# Nanobody substitutions against a Fis family transcriptional regulator

The target is a Fis family transcriptional regulator from Microbacteriaceae, possibly a single domain of it.

Target sequence: MRWDNLFDDLEGQWETARLAEERDQRAEEERVRVARTVVRDRLRALTASDQGRPLRLSLSDGTWVDIRAKVLGRDCLSGDLVVPGEASASREERACILPLASVHALAMDRDQIRTSLQPLSELPPERGIVDRIGLPFVLRDLCRRRARVELRLAGSVVGGTLDRVARDHVDVAVHEAGTPRRESAVLGYRLVPLVGIVLVRV

Starting nanobody, numbered sequentially along the chain: QVQLQESGGGLVQAGGSLRLSCAASAASSNILIWGWYRQAPGKERAAAAAADFDGNTFAADSVKGRFTISRDNAKNTVYLQMNSLKPEDTAVYYCAAVFRNSLYRQYWGQGTQVTVSS

A model of the two together, with the target as the first chain:
Amino acid sequence: MRWDNLFDDLEGQWETARLAEERDQRAEEERVRVARTVVRDRLRALTASDQGRPLRLSLSDGTWVDIRAKVLGRDCLSGDLVVPGEASASREERACILPLASVHALAMDRDQIRTSLQPLSELPPERGIVDRIGLPFVLRDLCRRRARVELRLAGSVVGGTLDRVARDHVDVAVHEAGTPRRESAVLGYRLVPLVGIVLVRV
Amino acid sequence: QVQLQESGGGLVQAGGSLRLSCAASAASSNILIWGWYRQAPGKERAAAAAADFDGNTFAADSVKGRFTISRDNAKNTVYLQMNSLKPEDTAVYYCAAVFRNSLYRQYWGQGTQVTVSS
């Protein structure tokens, strides 16, 4: 009788020690995995898993924006700007392209932190075709369809039509919103390096 | 709503050829990148071949020289010509398209099975 209880206690202690060792091993493996994670991985996890929730981003011009991310490309994020107190903005007026290089910080709560650290192997596959969508590709599309864009730079905004998209810069014919790109409506021209673009509004 | 419909899958012997087709319900002028992914059993879905609106094509290293992508804008259809098929090409093949007017969102077809027997 007493010996049966003693053996049950010893088996319980061995099982508890084994489970603790397995927990320690898993924790170390997780630490190594997280140490290799890059910012793009965390943005991909948030974009894929946390639908409808805006990302709060600090940009290289010192401002904050809220973006409902839709597509994470090679080096940019497309989505909708969330404007405080403006509920009636059309989708076209809220659409934006954010170069990832202009992101200085991402503000997250605890749920977003957890989601952003999810292993990429557990996410729906999005590799291949979207990896070819970089900022120059998007700008060429906007240029070909003669879309008026607003380019936010550090300390200024350039609004107009893209006349040319080159390897590392764009040419902008500056004109007011609501006015087509006609030679008489052009207020000036700007050469804008791609690296200087903080945000593209489309 | 954009719909992509694949056809042309099936069983083929190693060394054989197969042509996949994908028809889009929306005008191809709004399709910026159009191509094919594949998912082999127990593996992740991966890009096989695609073409952009400039006519540039790209293909995975494992299929270069064997797979050719083309599109027929009049028919709103993209084709994948698969030659010199190998057993490792066995997979479900998915048509995928990136659309301009949905902020470059990617849409998927239902998939078509390709089985290459040795």

All structures and binding outcomes here were predicted by computation, and none was measured.

## Asp54Glu

Asp54Glu, in CDR2, greatly improved the modelled interface. Aspartate had formed a salt bridge with the target's Arg144, whereas glutamate paired with Arg140 on the same helix and also packed against it. The extra methylene probably let the side chain reach a better-placed partner. Although framework contacts with the target's Pro125 and Ile129 were lost, this variant became the parent, the design on which further substitutions were made.

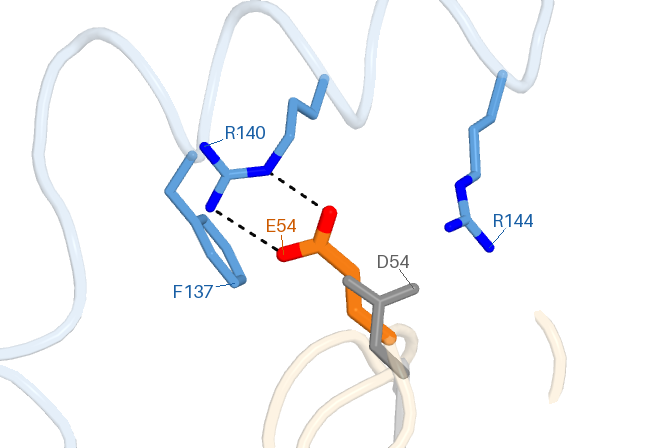
Asp54Glu near target Phe137, Arg140 and Arg144, with the old side chain gray, the new one orange and target residues blue. Only one of the repeated predictions is pictured each time, with dashes for its possible hydrogen bonds; the text counts only contacts that most of the models share.

## Phe58Trp

With Phe58Trp, also in CDR2, the modelled interface held level. Phenylalanine had no consistent target contact in the parent, while tryptophan lay against the target's Arg132. Aromatic rings often stack well on arginine, but the contact brought no evident benefit, and Phe58 stayed.

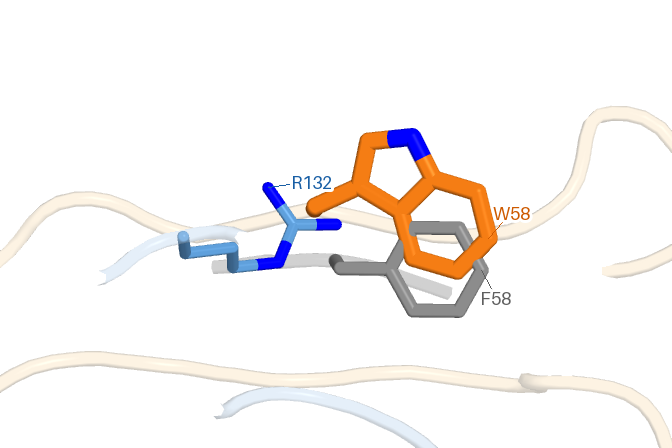
Phe58Trp beside target Arg132.

## Leu103Pro

The modelled interface improved with Leu103Pro in CDR3. Leucine had rested on the target's strand residues Lys70, Gly79 and Ala95, with a backbone hydrogen bond to Ser78. Proline gave up that bond and the Lys70 contact, fitting against Ser78, Gly79 and Ala95.

New backbone hydrogen bonds linked binder Ser102 to target Lys70 and binder Phe53 to target Arg144. Proline restricts backbone rotation, so it may have held the loop in a shape suited to these strands. It was carried forward.

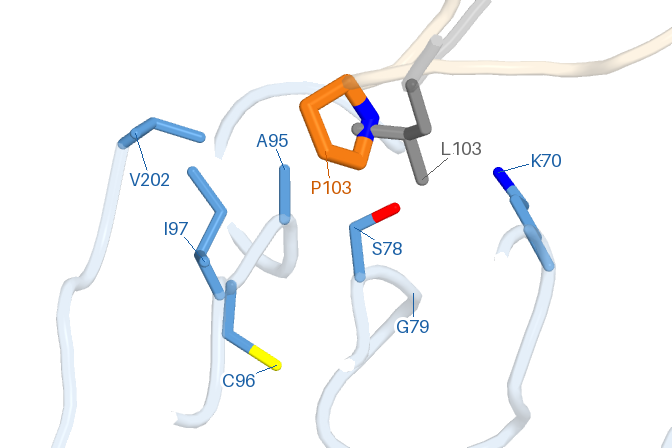
Leu103Pro among target Lys70, Ser78, Gly79 and Ala95.

## Gly35Pro

Gly35Pro, in CDR1, made the modelled interface deteriorate. Glycine had only grazed the target's Ile129, and proline packed against it. The added contact may have been outweighed by backbone strain, since proline is often poorly tolerated where a loop runs into a strand. The parent kept glycine.

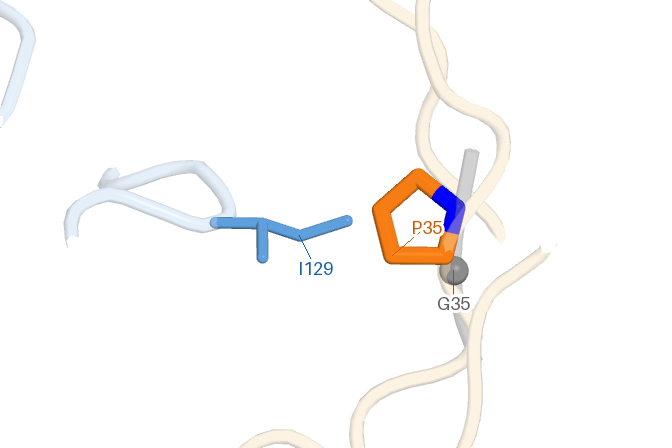
Gly35Pro next to target Ile129.

## Ile33Phe

A sharp deterioration of the modelled interface followed Ile33Phe in CDR1. Isoleucine had nestled against the target's Ile129, Arg132 and Ile133, but phenylalanine reached only Ile129. Both side chains are hydrophobic, which suggests that shape mattered: a broad, flat ring could not replace a compact branched chain. Ile33 was retained.

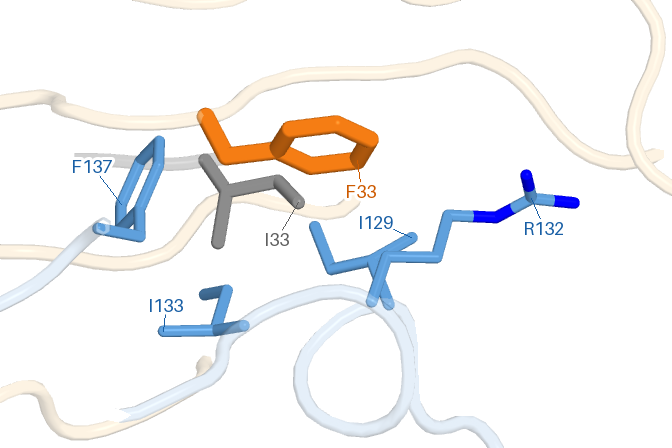
Ile33Phe with target Ile129, Arg132, Ile133 and Phe137.

## Pro103Ala

When Pro103Ala was tried, the modelled interface deteriorated. Alanine touched the target's Lys70 and restored the backbone hydrogen bond to Ser78, but lost proline's packing on Ser78, Gly79 and Ala95. The backbone bonds from binder Ser102 and Phe53 also disappeared. The recovered bond apparently could not make up for a smaller side chain and a freer loop, and proline stayed.

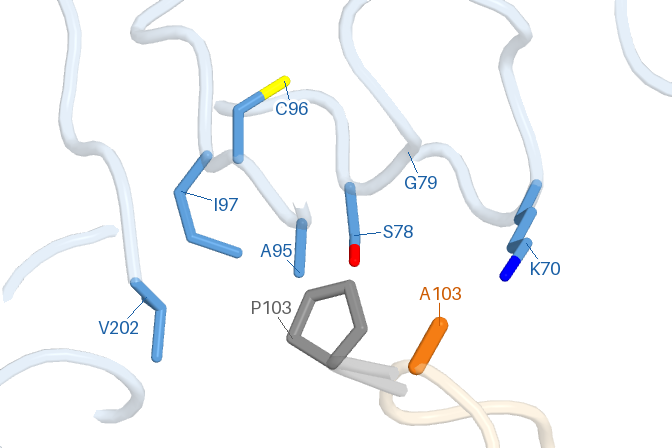
Pro103Ala near target Lys70, Ser78, Gly79 and Ala95.

## Ala50Ser + Tyr104Lys

Together, Ala50Ser in CDR2 and Tyr104Lys in CDR3 caused the modelled interface to deteriorate severely, leaving no reliable binding pose. In the parent, Ala50 had only brushed the target's Ile129 and Arg132, while Tyr104 packed on Val138 and Asp141 and hydrogen-bonded to the latter. Losing the tyrosine seems the likelier cause, but this variant could not separate the substitutions. Neither was kept.

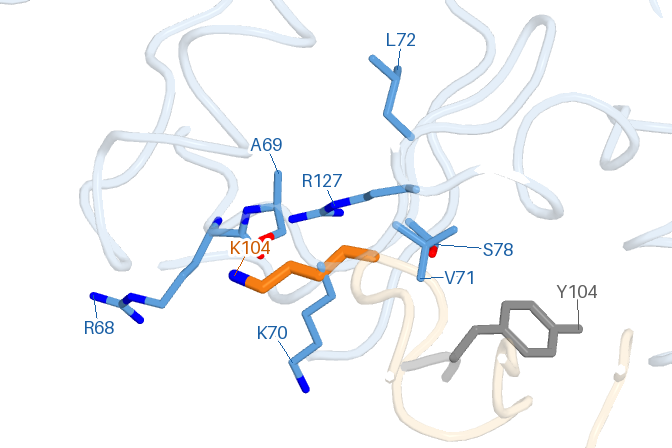
Tyr104Lys, with the variant laid onto the parent's pose, near target Lys70, Val71 and Ser78.

## Glu54Lys + Phe58Tyr

The modelled interface deteriorated steeply with the CDR2 pair Glu54Lys + Phe58Tyr. Lysine replaced the salt bridge to the target's Arg140 with a close approach of positive charges. Tyrosine lay against the target's Arg132, as phenylalanine did in this parent. Repulsion at the arginine-rich helix is the natural explanation, though neither substitution was tested alone. Both were discarded.

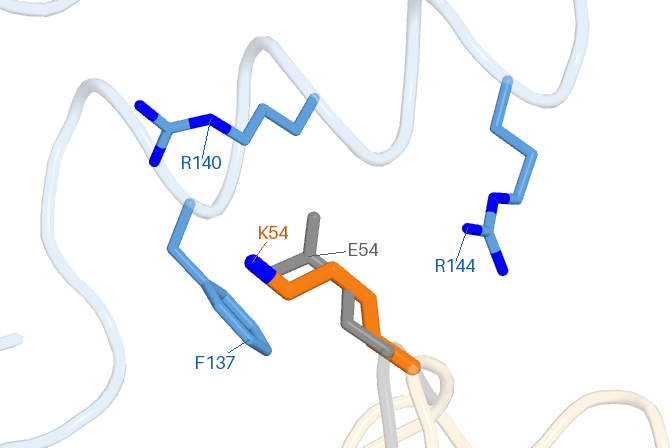
Glu54Lys facing target Phe137, Arg140 and Arg144.

## Ala97Met

Ala97Met, at the base of CDR3, led to a deterioration in the modelled interface. Alanine had been in marginal contact with the target's Ile129, and methionine found no consistent partner despite its length. Binder Phe53 lost its backbone hydrogen bond to target Arg144, but the contacts offered no clear cause. Alanine remained.

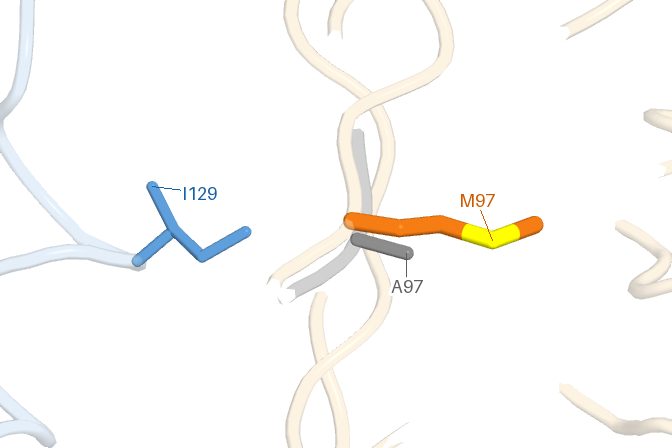
Ala97Met near target Ile129.

## Phe53Arg

Under Phe53Arg in CDR2, the modelled interface deteriorated markedly. Phenylalanine had covered the target's Phe137, Asp141 and Arg144, with a backbone hydrogen bond to Arg144. Arginine made only glancing contact with Asp141 and formed no salt bridge, while binder Glu54 stopped packing on target Arg140. This helix face probably suited an aromatic ring better than another positive charge, and Phe53 was kept.

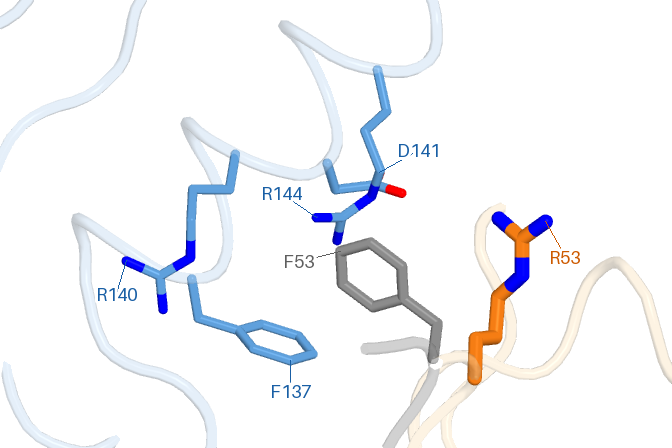
Phe53Arg against target Phe137, Arg140, Asp141 and Arg144.

## Pro103Glu

Pro103Glu produced a large deterioration in the modelled interface. Glutamate packed on the target's Lys70 and formed a salt bridge with it, but abandoned Ser78, Gly79 and Ala95. The backbone bonds from binder Ser102 and Phe53 were lost again. An exposed ion pair competes with water, and this one seemed a poor trade for proline's close fit. The parent was unchanged.

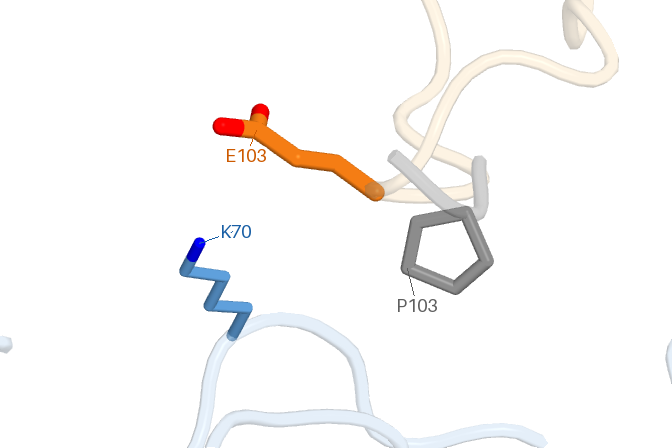
Pro103Glu beside target Lys70, with the parent binder laid onto the new pose.

## Trp34Ile

Trp34Ile, in CDR1, left the modelled interface essentially unchanged. Both residues only skimmed the target's Ile129, suggesting that this side chain contributed little directly. Binder Leu32 gained a contact with target Ile133, and binder Phe53 with target Arg140, to no clear advantage. Tryptophan stayed.

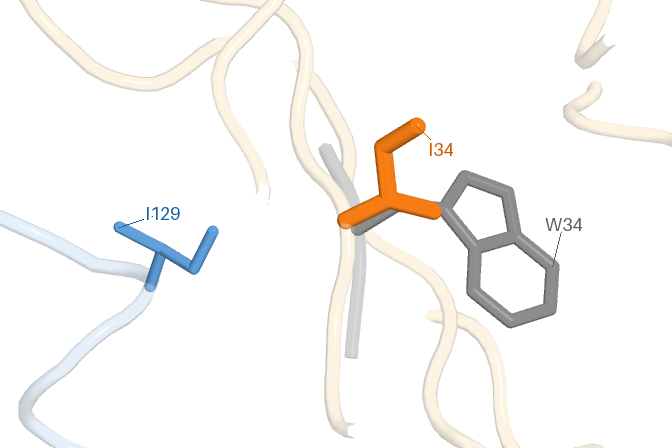
Trp34Ile close to target Ile129.

## Phe58Trp + Asn101Ser

Combining Phe58Trp with Asn101Ser in CDR3 improved the modelled interface. Neither new side chain made much contact: tryptophan touched the target's Arg132 more lightly than phenylalanine had, and serine lost asparagine's faint contact with Lys70.

The gains lay elsewhere. Binder Tyr37 hydrogen-bonded to the backbone of target Glu126, binder Ser102 met target Glu92, and binder Pro103 gained target Lys70 while leaving Ala95. Ser102 also lost its backbone bond, so the pose seems to have resettled. Phe58Trp alone had been neutral, but in an earlier parent, so neither substitution could take sole credit. Both entered the new parent.

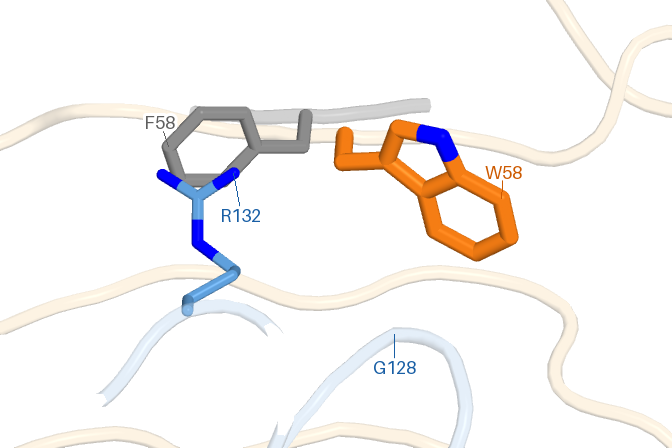
Phe58Trp near target Gly128 and Arg132.

## Leu32Asn

The modelled interface deteriorated drastically with Leu32Asn in CDR1, and no dependable pose emerged. Leucine had packed on the target's Phe137 and Asp141. Asparagine is similar in size but polar, so the result suggested that a hydrophobic partner for Phe137 was important here. Leucine was retained.

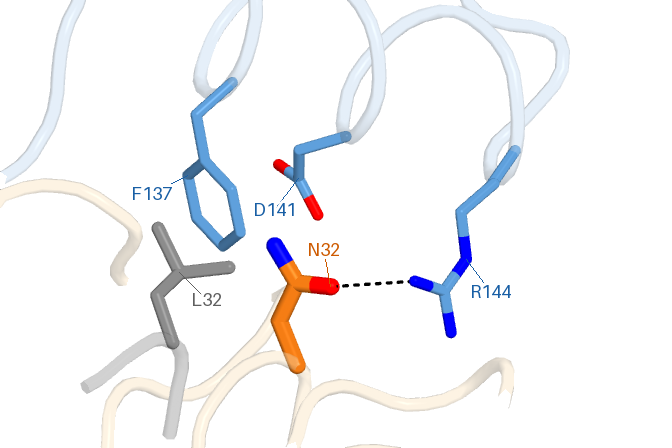
Leu32Asn with target Phe137, Asp141 and Arg144.

## Asp52Ile

Asp52Ile, in CDR2, brought a pronounced deterioration of the modelled interface. Aspartate had rested against the target's Phe137, whereas isoleucine, though more hydrophobic, made no lasting contact. Binder Phe53 lost its packing on target Asp141 and Arg144, even as binder Glu54 gained a salt bridge to Arg144. Aspartate may have shaped the turn that presented Phe53, and it stayed in the parent.

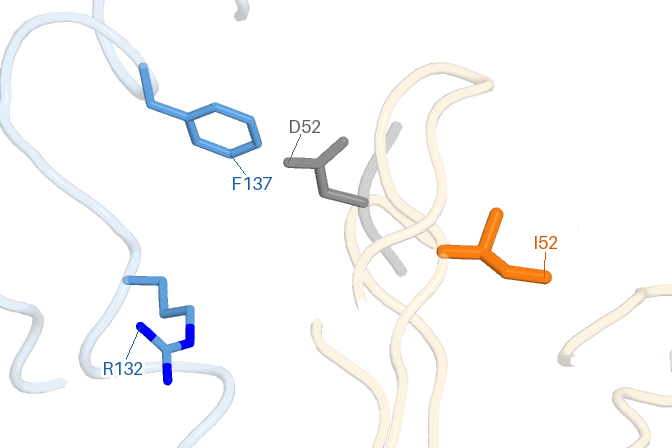
Asp52Ile near target Arg132 and Phe137.

## Tyr104Asn

With Tyr104Asn, the modelled interface deteriorated so far that no pose could be assigned with confidence. In this parent, tyrosine packed on the target's Val71, Ser78 and Val138, and hydrogen-bonded to Ser78 through its backbone and to Asp141. It thus spanned the target's strands and helix, a gap that asparagine was probably too short and polar to fill. This single substitution supported the earlier suspicion about Tyr104Lys, and tyrosine was kept.

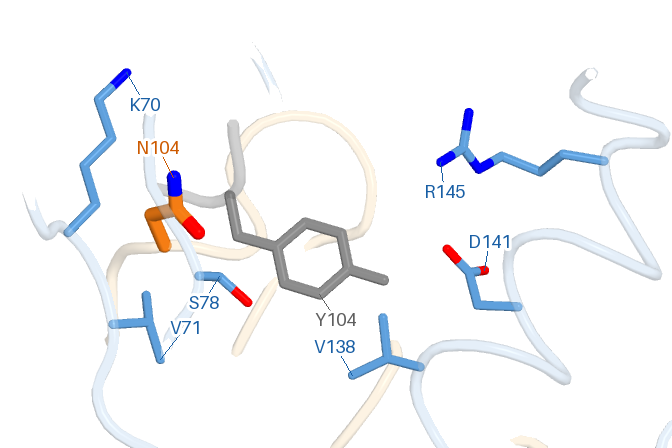
Tyr104Asn among target Val71, Ser78, Val138 and Asp141.

## Pro103Leu

Restoring the original residue with Pro103Leu made the modelled interface deteriorate. Leucine kept proline's contacts with the target's Lys70, Ser78 and Gly79, exchanged Asp80 for Ala95 and regained the backbone bond to Ser78. Farther away, binder Tyr37, Arg45 and Val98 lost contacts with target Glu126, Pro125 and Ile133, respectively. Since local packing stayed extensive, proline's advantage probably lay in how it positioned the loop. The reversal was dropped.

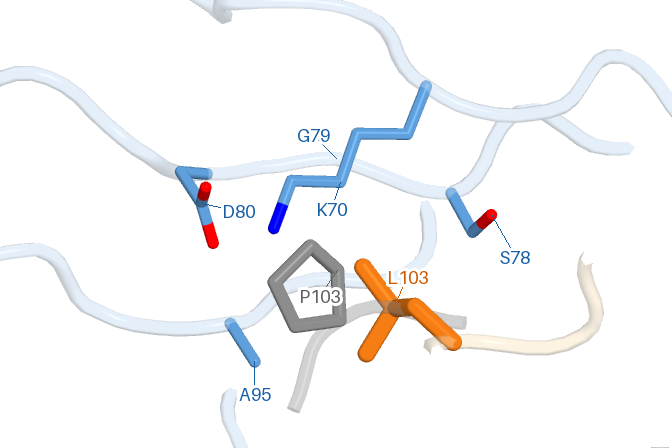
Pro103Leu against target Lys70, Ser78, Gly79, Asp80 and Ala95.

## Arg105Asp

The modelled interface was much the same after Arg105Asp in CDR3. Arginine had packed against the target's Lys70 despite their like charges, and aspartate turned that contact into a salt bridge. Neighbouring contacts shifted, with binder Pro103 gaining target Ala95 but losing Lys70 and Asp80. These trades may have offset the better charge match, and the parent kept arginine.

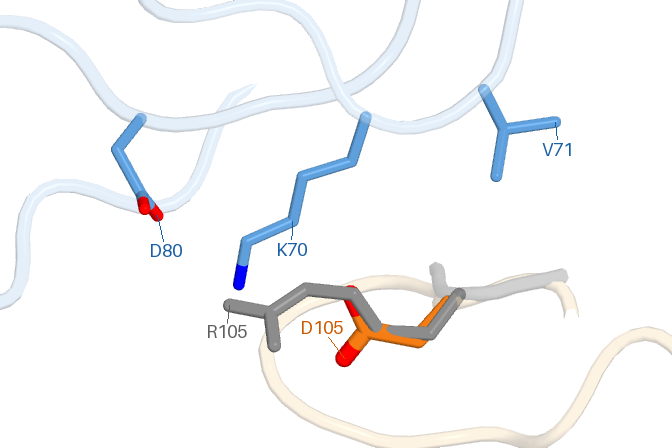
Arg105Asp near target Lys70, Val71 and Asp80.

## The final design

The best design overall carried Asp54Glu + Phe58Trp + Asn101Ser + Leu103Pro. Its modelled interface was confidently predicted and greatly improved over the starting one.

Final sequence: QVQLQESGGGLVQAGGSLRLSCAASAASSNILIWGWYRQAPGKERAAAAAADFEGNTWAADSVKGRFTISRDNAKNTVYLQMNSLKPEDTAVYYCAAVFRSSPYRQYWGQGTQVTVSS

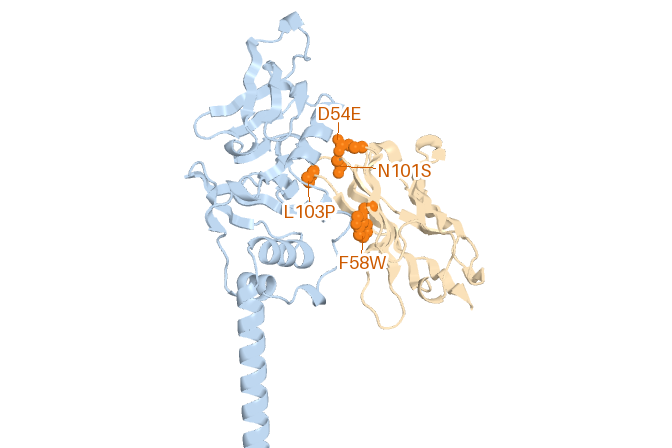
The final complex, with the target pale blue, the binder pale orange and side chains that differ from the start as orange spheres.

## What this target wants from a binder

Along the target helix from Phe137 to Arg145, the predictions favored a hydrophobic leucine at binder position 32, an aromatic ring at 53 and aspartate at 52. At 54 they favored glutamate, an acid long enough to pair with target Arg140. Binder Arg100 added a salt bridge to target Asp141, though it was never varied.

At the target's Ile129 and Ile133, the compact, branched binder Ile33 was preferred to a ring, with support from the untested binder Tyr37 and Val98. On the target's strands, proline at binder position 103 outperformed leucine, alanine and glutamate, while binder Tyr104 linked those strands to the helix. Binder Trp58 and Ser101 were favored as a pair, and positions 34 and 105 tolerated the substitutions tried.

The predictions argued against small polar residues at binder positions 32 and 104, proline at 35, extra bulk at 33 or 97, isoleucine at 52, and positive charge at 53 and probably 54. A new salt bridge or hydrogen bond was not enough in itself, and the favored variants generally kept the surrounding packing largely intact.